Engineer: The target is a YheU family protein from a Bdellovibrionales bacterium, possibly just one domain of it, and the binder is a helical minibinder.

Target sequence: MLAITNGNKKDEEYLEIPRARISSPALSSLIEEFILREGTDYGHTETSLEEKKRVVYKQLDSGRVKIVYSLTTQNTTLILSEDLARL

Starting binder: SEEEVEAKAKILRAEIKELIGKLKKGEVDPKKDLRELQKEVAPAFLSMGIFNREIEEKIKEIFDEILEEAADPDVDFDDVEEKFEKIIEIYENQ

Backbone model:
């Protein structure tokens, strides 16, 4: 397990969690929350939830999305790898 | 399964006892070592059950209490161990 510490203003400390250490139901729940957080309010997209989940699973496979646990806020979430690099 | 939960709970309890033993000996920084244990505890909950924000918040509250108590020069390590047991019990009741 990797601990990521950087020197930004918040002094956030993150733990990247390998996908293999997360149960399928837990990962599905995290993915659904990620989609809702990143999705449109009015359903303007023609993409179903299941199609959006498939995209996020592919992003996890490619490493474009990471699973992280914040030791500071003590929350597990999905984050874009580019956003994690800024922390 | 219940057998997997019991096996992991046993491992976590052993890790907690080892950590508390080291803290009692003054071998490490309490805050640093508690954060290292936190890195082991959080994934265990993700491996065994359905993700639940209410449970995550309960665990956060207990860890915050442990961190504050461990920073006290007169820390009661039996009380700290009891709080860790509450975390393990939450895990076992998934």
């Amino acid at each position: 397990m990797l601990a990521i510490t950087n020197g930004n203003k918040k002094d956030e400390e993150y733990l990247e969690i390998p996908r293999a250490r997360i149960s399928s139901p837990a990962l599905s729940s995290l993915i659904e929350e990620f989609i809702l957080r990143e999705g449109t309010d009015y359903g303007h997209t023609e993409t179903s939830l299941e199609e959006k989940k498939r995209v996020v699973y592919k992003q996890l496979d490619s490493g474009r999305v990471k699973i992280v646990y914040s030791l500071t806020t003590q929350n597990t979430t999905l984050i874009l790898s580019e956003d994690l690099a800024r922390l | 399964s219940e057998e997997e939960v019991e096996a992991k709970a046993k491992i976590l309890r052993a890790e907690i006892k080892e950590l508390i033993g080291k803290l009692k000996k003054g071998e490490v920084d309490p805050k640093k070592d508690l954060r290292e244990l936190q890195k082991e505890v959080a994934p265990a909950f993700l491996s065994m059950g359905i993700f639940n924000r209410e449970i995550e918040e309960k665990i956060k509250e207990i860890f915050d209490e442990i961190l504050e108590e461990a920073a006290d020069p007169d820390v009661d390590f039996d009380d700290v161990e009891e709080k860790f047991e509450k975390i393990i019990e939450i895990y076992e009741n998934q």

Where do they meet?

Analyst: The target's site includes strand residues Leu15, Tyr69 and Gln74 to Thr76, loop residues Ile17, Ile22, Ser23 and Leu71, and helical residues Arg21, Ala26, Ser29, Leu30 and Glu33. The binder presents its second and third helices and the loop between them. All structures and binding effects here, however plausible, are computed rather than measured.

Engineer: With the starting binder as the baseline, what about Leu46 to Pro with Arg53 to Gln? Leu46, in helix 2, rests against target Ile17, Ile22 and Thr76. Arg53, in helix 3, forms a salt bridge with Glu33 and a hydrogen bond to the Thr76 backbone.

Analyst: The pair is predicted to diminish binding, and the variant has no reliable placement. Proline may distort the helix, and glutamine lacks the charge for a salt bridge, but either could be responsible.

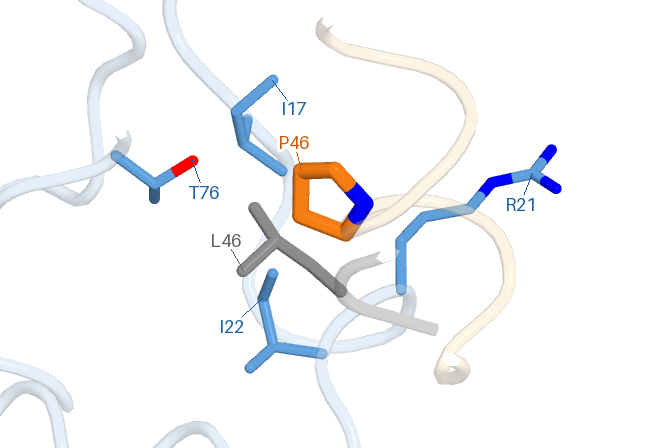
Leu46 to Pro, with the old side chain gray, the new one orange, and target Ile17, Arg21, Ile22 and Thr76 blue. Here and below, any dashes link polar atoms that lie close in one sampled model; some don't hold up in repeat predictions, and the text doesn't count them.

Engineer: And Arg35 to Lys with Glu56 to Asp? Arg35, in helix 2, hydrogen-bonds to the target's Leu71 backbone. Glu56, in helix 3, touches Asn75 and hydrogen-bonds to Thr76's side chain and backbone.

Analyst: The modelled interaction gets weaker, with the binder's position uncertain. Both substitutions preserve charge but shorten the side chain, so lost reach is a possible cause.

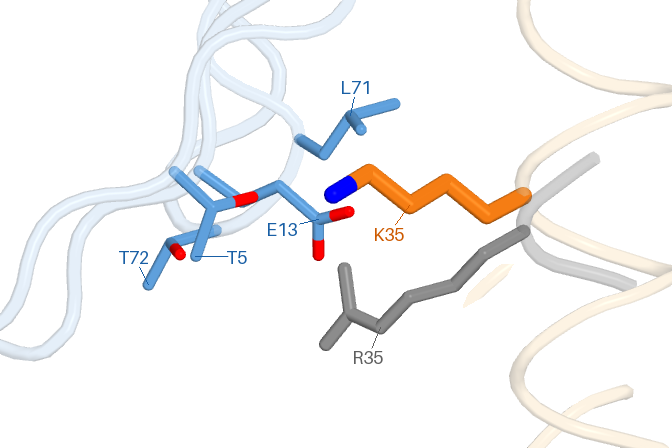
Arg35 to Lys, overlaid on the baseline pose, near target Glu13, Leu71 and Thr72.

Engineer: What of Lys39 to Gln with Arg53 to Asp? Lys39, in helix 2, lies against target Leu15 and Leu71, while Arg53 pairs with Glu33.

Analyst: This is expected to hurt badly, and no dependable pose emerges. Aspartate would put a negative charge near Glu33, turning attraction into repulsion, though Gln39 may contribute too.

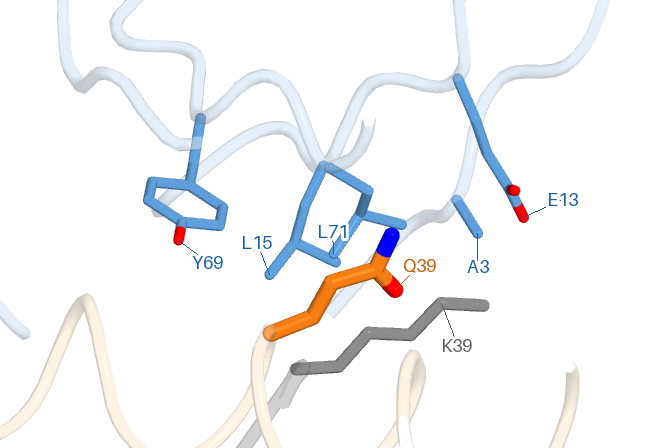
Lys39 to Gln, overlaid on the baseline pose, near target Glu13, Leu15, Tyr69 and Leu71.

Engineer: Suppose Leu46 to Gly accompanies Arg53 to Gln, replacing the residues that meet target Ile17, Ile22, Thr76 and Glu33.

Analyst: Predicted binding diminishes sharply, again without a trustworthy pose. Both Gln53 variants alter position 46, and the glycine version fares worse than the proline one. Perhaps proline retains some nonpolar contact where glycine leaves a hole.

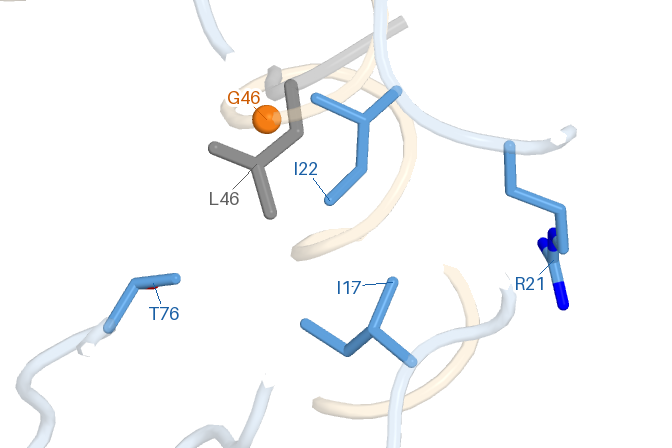
Leu46 to Gly, overlaid on the baseline pose, near target Ile17, Arg21, Ile22 and Thr76.

Engineer: How does Glu40 to Ser fare? Glu40 is in helix 2 and has no lasting contact with the target.

Analyst: The modelled interaction is about the same, so the baseline stays. Serine also stays clear of the target, and binder Gln38 loses its packing against Tyr69 at no evident cost.

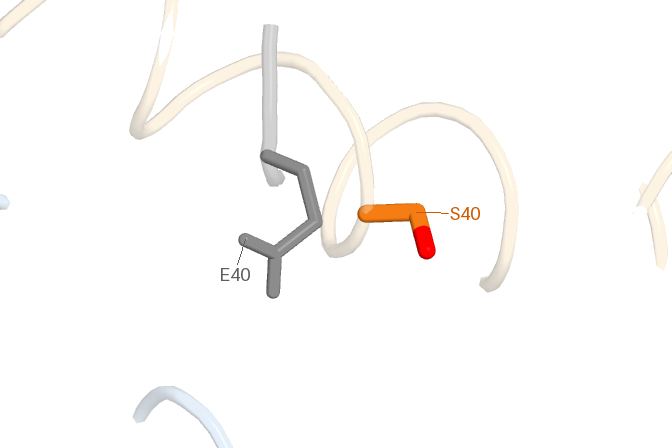
Glu40 to Ser, with the old binder overlaid on the new pose and no target residue near enough to draw.

Engineer: What about Glu56 to Asp with Lys60 to Arg? Both are in helix 3, Glu56 meeting target Asn75 and Thr76, and Lys60 lying along Thr73 and Gln74.

Analyst: Together they are expected to hurt, and the binding geometry is unresolved. Asp56 recurs here, hinting that it cannot reach Thr76, but it is not isolated from the bulkier Arg60.

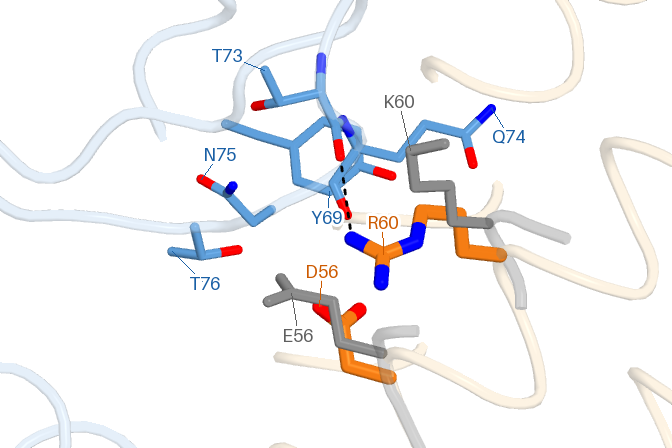
Glu56 to Asp and Lys60 to Arg beside target Tyr69 and Thr73 to Thr76.

Engineer: Then take Glu56 to Leu alone, at the residue that hydrogen-bonds to target Thr76.

Analyst: It is predicted to diminish binding, leaving no credible pose. This time the effect belongs to position 56. Leucine cannot accept hydrogen bonds, which suggests that Thr76 needs a polar partner.

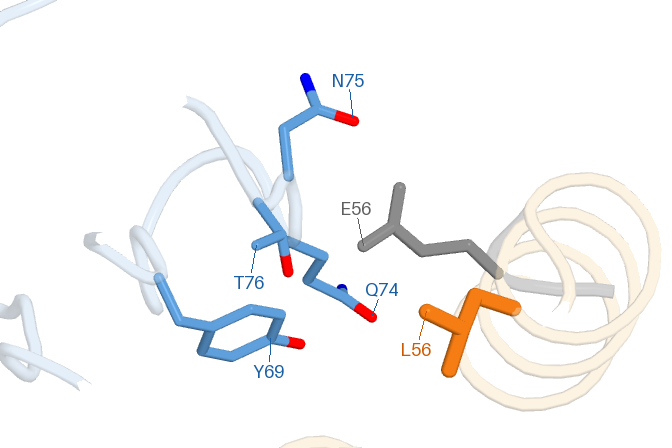
Glu56 to Leu beside target Tyr69, Gln74, Asn75 and Thr76.

Engineer: And Phe51 to Trp? Phe51, in the connecting loop, nestles against target Ala26, Leu30 and Thr76.

Analyst: The modelled interaction gets stronger, and this becomes the baseline. Trp51 contacts Ala26, Ser29, Leu30 and Glu33, and its backbone hydrogen-bonds to Ser29. Binder Glu56 also settles against Thr76. A ring with some polarity probably suits this partly polar face of the target helix.

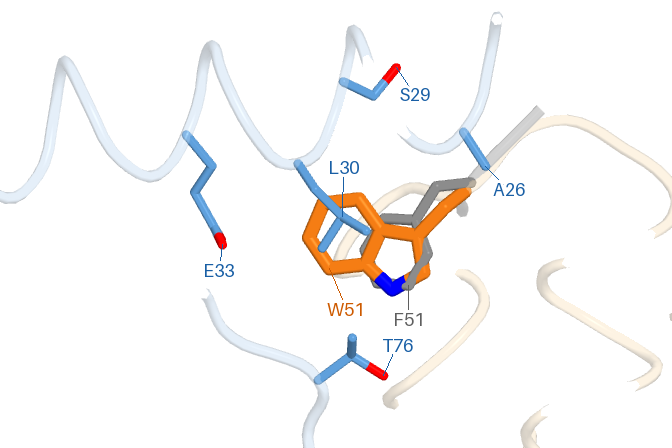
Phe51 to Trp among target Ala26, Ser29, Leu30, Glu33 and Thr76.

Engineer: With Trp51 present, what does Glu56 to Leu do? Glu56 now lies against both Asn75 and Thr76 of the target and keeps its hydrogen bonds.

Analyst: Here it is expected to hurt severely, and the binder cannot be placed with confidence. The new loop residue apparently cannot compensate for losing this polar anchor.

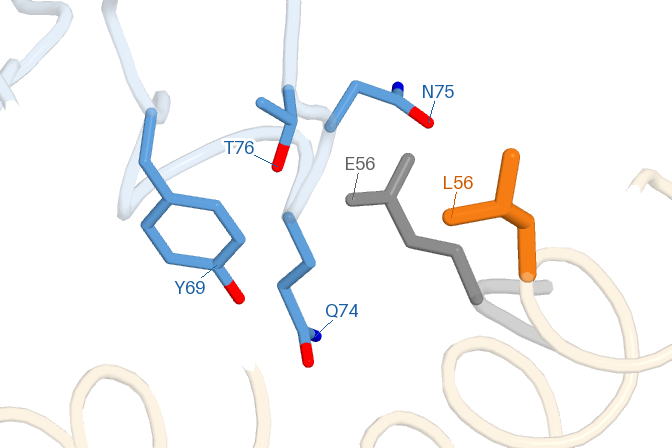
Glu56 to Leu, overlaid on the baseline pose, near target Tyr69, Gln74, Asn75 and Thr76.

Engineer: Consider Lys39 to Gly with Asp64 to Glu. In this baseline Lys39 forms a salt bridge with target Glu13 and touches Leu71. Asp64, in helix 3, hydrogen-bonds to Gln74.

Analyst: The combination is predicted to diminish binding. Gly39 only grazes Leu15 and Leu71, and Glu64 merely brushes Gln74. Lost packing, the lost salt bridge and the lost hydrogen bond could each matter.

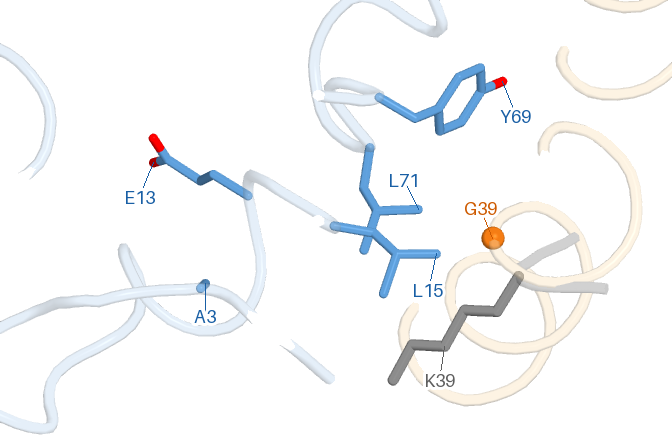
Lys39 to Gly near target Glu13, Leu15, Tyr69 and Leu71.

Engineer: What about Lys32 to Arg with Pro43 to Val, both in helix 2? Lys32 makes no persistent target contact, and Pro43 currently touches target Met1 and Leu15.

Analyst: They are predicted to boost binding greatly, and both enter the baseline. Arg32 remains away from the target, while Val43 sits against Ile17 and Arg21. Binder Lys39 shifts from Leu71 toward Ile17, and Gln38 loses its Leu71 contact and its hydrogen bond to Tyr69. Binder Lys8 and Lys39 also approach the like-charged Arg21. Valine is the likelier cause, offering a nonpolar branch and a backbone NH that proline lacks, but it is not tested alone.

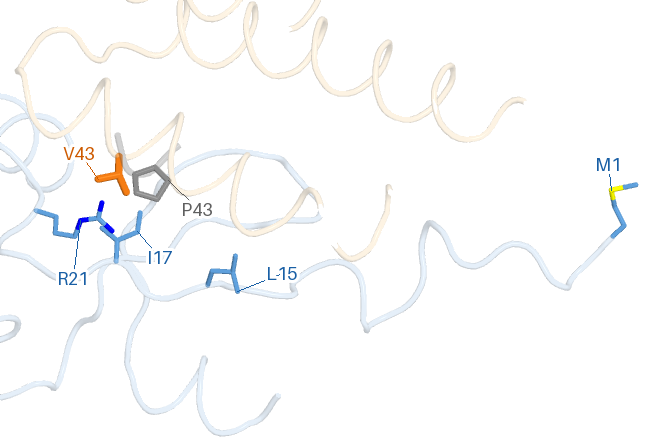
Pro43 to Val near target Met1, Leu15, Ile17 and Arg21.

Engineer: And Met48 to Gln? Met48, in helix 2, only skims target Ser23.

Analyst: Predicted binding hardly moves, and the baseline stands. Gln48 finds no regular partner. Binder Gln38 switches its hydrogen bond from Gln74 to Tyr69, and Trp51 loses its packing against Ser29. The side chain at 48 seems peripheral.

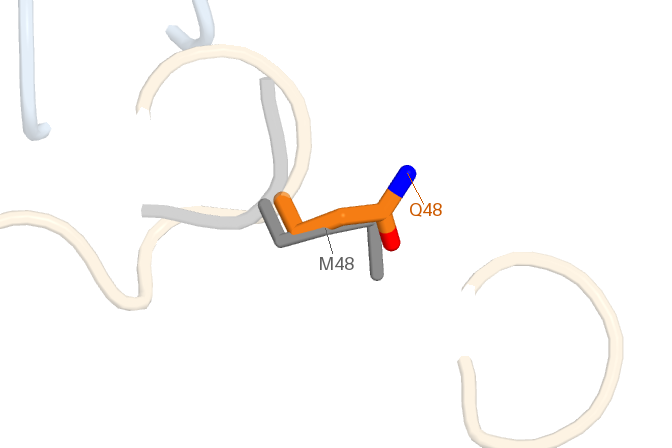
Met48 to Gln, with no target residue close enough to show.

Engineer: What happens with Asp64 to Thr, where the aspartate hydrogen-bonds to target Gln74?

Analyst: It is expected neither to help nor to hurt, so Asp64 stays. Threonine keeps that bond, binder Lys60 gains one to the Thr73 backbone, and Lys39 leaves Tyr69. A short polar group appears sufficient, even without charge.

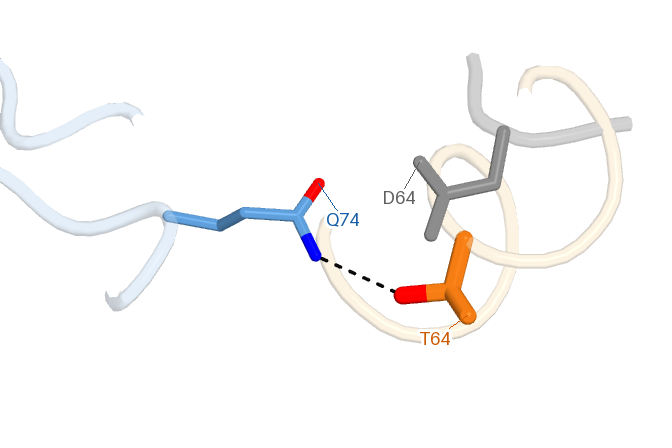
Asp64 to Thr beside target Gln74.

Engineer: How about Lys39 to Tyr? Lys39 now lies across target Leu15, Ile17 and Tyr69, close to the positive Arg21.

Analyst: The modelled interaction is essentially unchanged, and lysine is retained. Tyr39 covers the same patch plus Met1 and hydrogen-bonds to the Glu16 backbone. The binder's backbone bond to Ser23 passes from Gly49 to Met48, and Trp51 trades packing with Ser29 for Ala26. Position 39 seems to need bulk more than charge, though the contacts don't explain why the additions bring no gain.

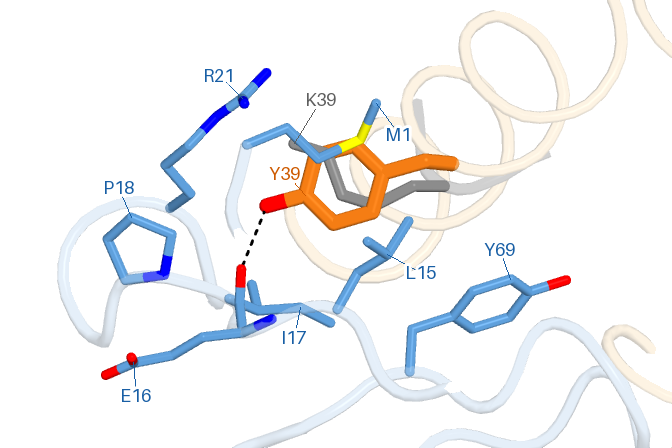
Lys39 to Tyr among target Met1, Leu15, Glu16, Ile17, Arg21 and Tyr69.

Engineer: Take Gln38 to Trp with Glu40 to Asp, both in helix 2. Gln38 touches target Tyr69 and hydrogen-bonds to Gln74, and Glu40 now has a salt bridge with Arg21.

Analyst: The modelled interaction gets much weaker. Trp38 contacts and hydrogen-bonds to Tyr69 but gives up Gln74. Asp40 no longer holds Arg21, and binder Lys39 leaves Ile17. Either substitution could be at fault. Ser40 is tolerated in a baseline without this salt bridge, so it cannot settle the question.

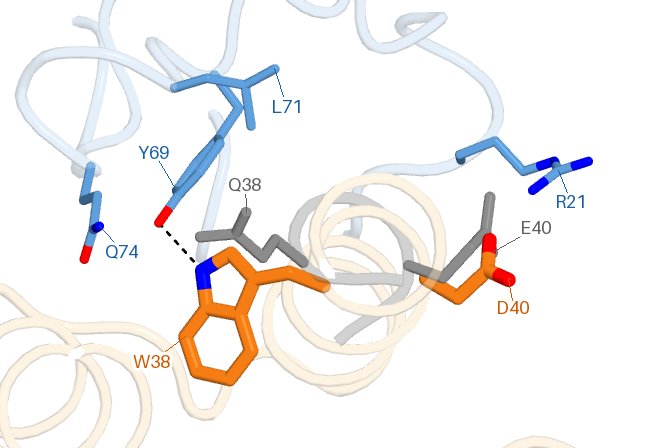
Gln38 to Trp and Glu40 to Asp near target Arg21, Tyr69, Leu71 and Gln74.

Engineer: And Ser47 to Asn? Ser47, in helix 2, makes only glancing contact with target Arg21 and Ser23.

Analyst: That substitution is expected to hurt. Asn47 hydrogen-bonds to the backbones of Arg21 and Ser23 and touches Ile22. Binder Leu46 gains contact with Ala26, but its backbone loses its hydrogen bonds to Ser23. The larger side chain probably displaces bonds worth more than those it makes.

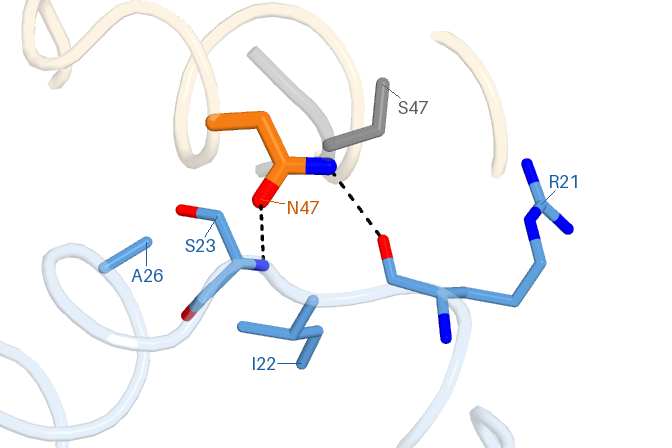
Ser47 to Asn beside target Arg21, Ile22, Ser23 and Ala26.

Engineer: What about Trp51 to His? In this baseline the loop's tryptophan leans on target Ser29 and Leu30.

Analyst: Histidine is predicted to boost binding and joins the baseline. It contacts Ala26, Ser29, Leu30 and Glu33, and its side chain hydrogen-bonds to Ser29. Binder Leu46 gains Ala26, while Glu56 loses its bond to Thr76's side chain but keeps the backbone one. Since tryptophan improves on phenylalanine and histidine on tryptophan, polarity in the ring may matter more than size.

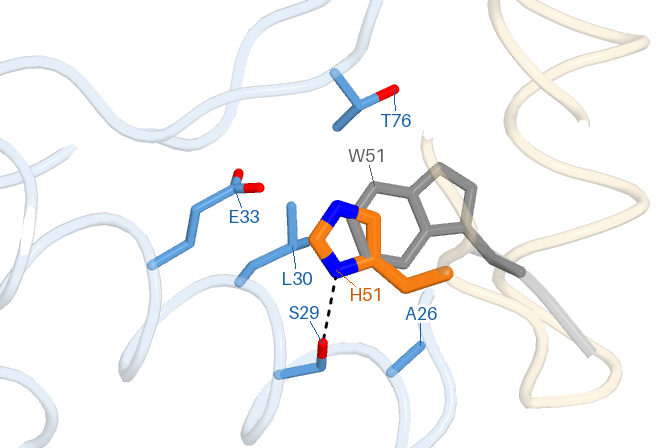
Trp51 to His among target Ala26, Ser29, Leu30, Glu33 and Thr76.

Engineer: Which design is best overall?

Analyst: The one carrying Lys32 to Arg, Pro43 to Val and Phe51 to His. Its modelled interaction is much stronger than the starting binder's, and the interface is predicted with confidence.

Final binder: SEEEVEAKAKILRAEIKELIGKLKKGEVDPKRDLRELQKEVAVAFLSMGIHNREIEEKIKEIFDEILEEAADPDVDFDDVEEKFEKIIEIYENQ

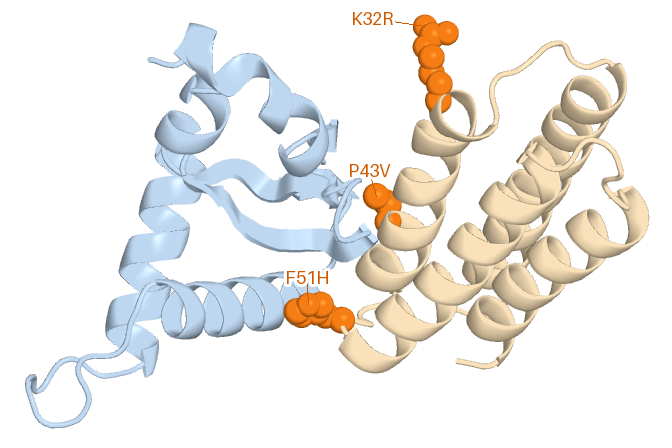
The whole final complex, with the target pale blue, the binder pale orange and side chains that differ from the start as orange spheres.

Engineer: So what does this target want from a binder?

Analyst: The predictions favor nonpolar side chains at binder positions 43 and 46, with valine against target Ile17 and Arg21, and leucine against Ile22, Ala26 and Thr76. They favor a polar ring at 51, a small residue at 47 that lets the binder's backbone meet Ser23, and Glu56 reaching the Thr76 backbone. Lysine or tyrosine serves at 39, and aspartate or threonine at 64. Arg53 and Glu40, paired with target Glu33 and Arg21, look worth keeping, as does Gln38 beside Gln74, though that evidence comes from paired substitutions.

The clearest things to avoid are leucine at 56 and asparagine at 47. Less certainly, the predictions disfavor proline or glycine at 46, glycine at 39, losing the positive charge at 53, and shortening the glutamates at 40 and 56.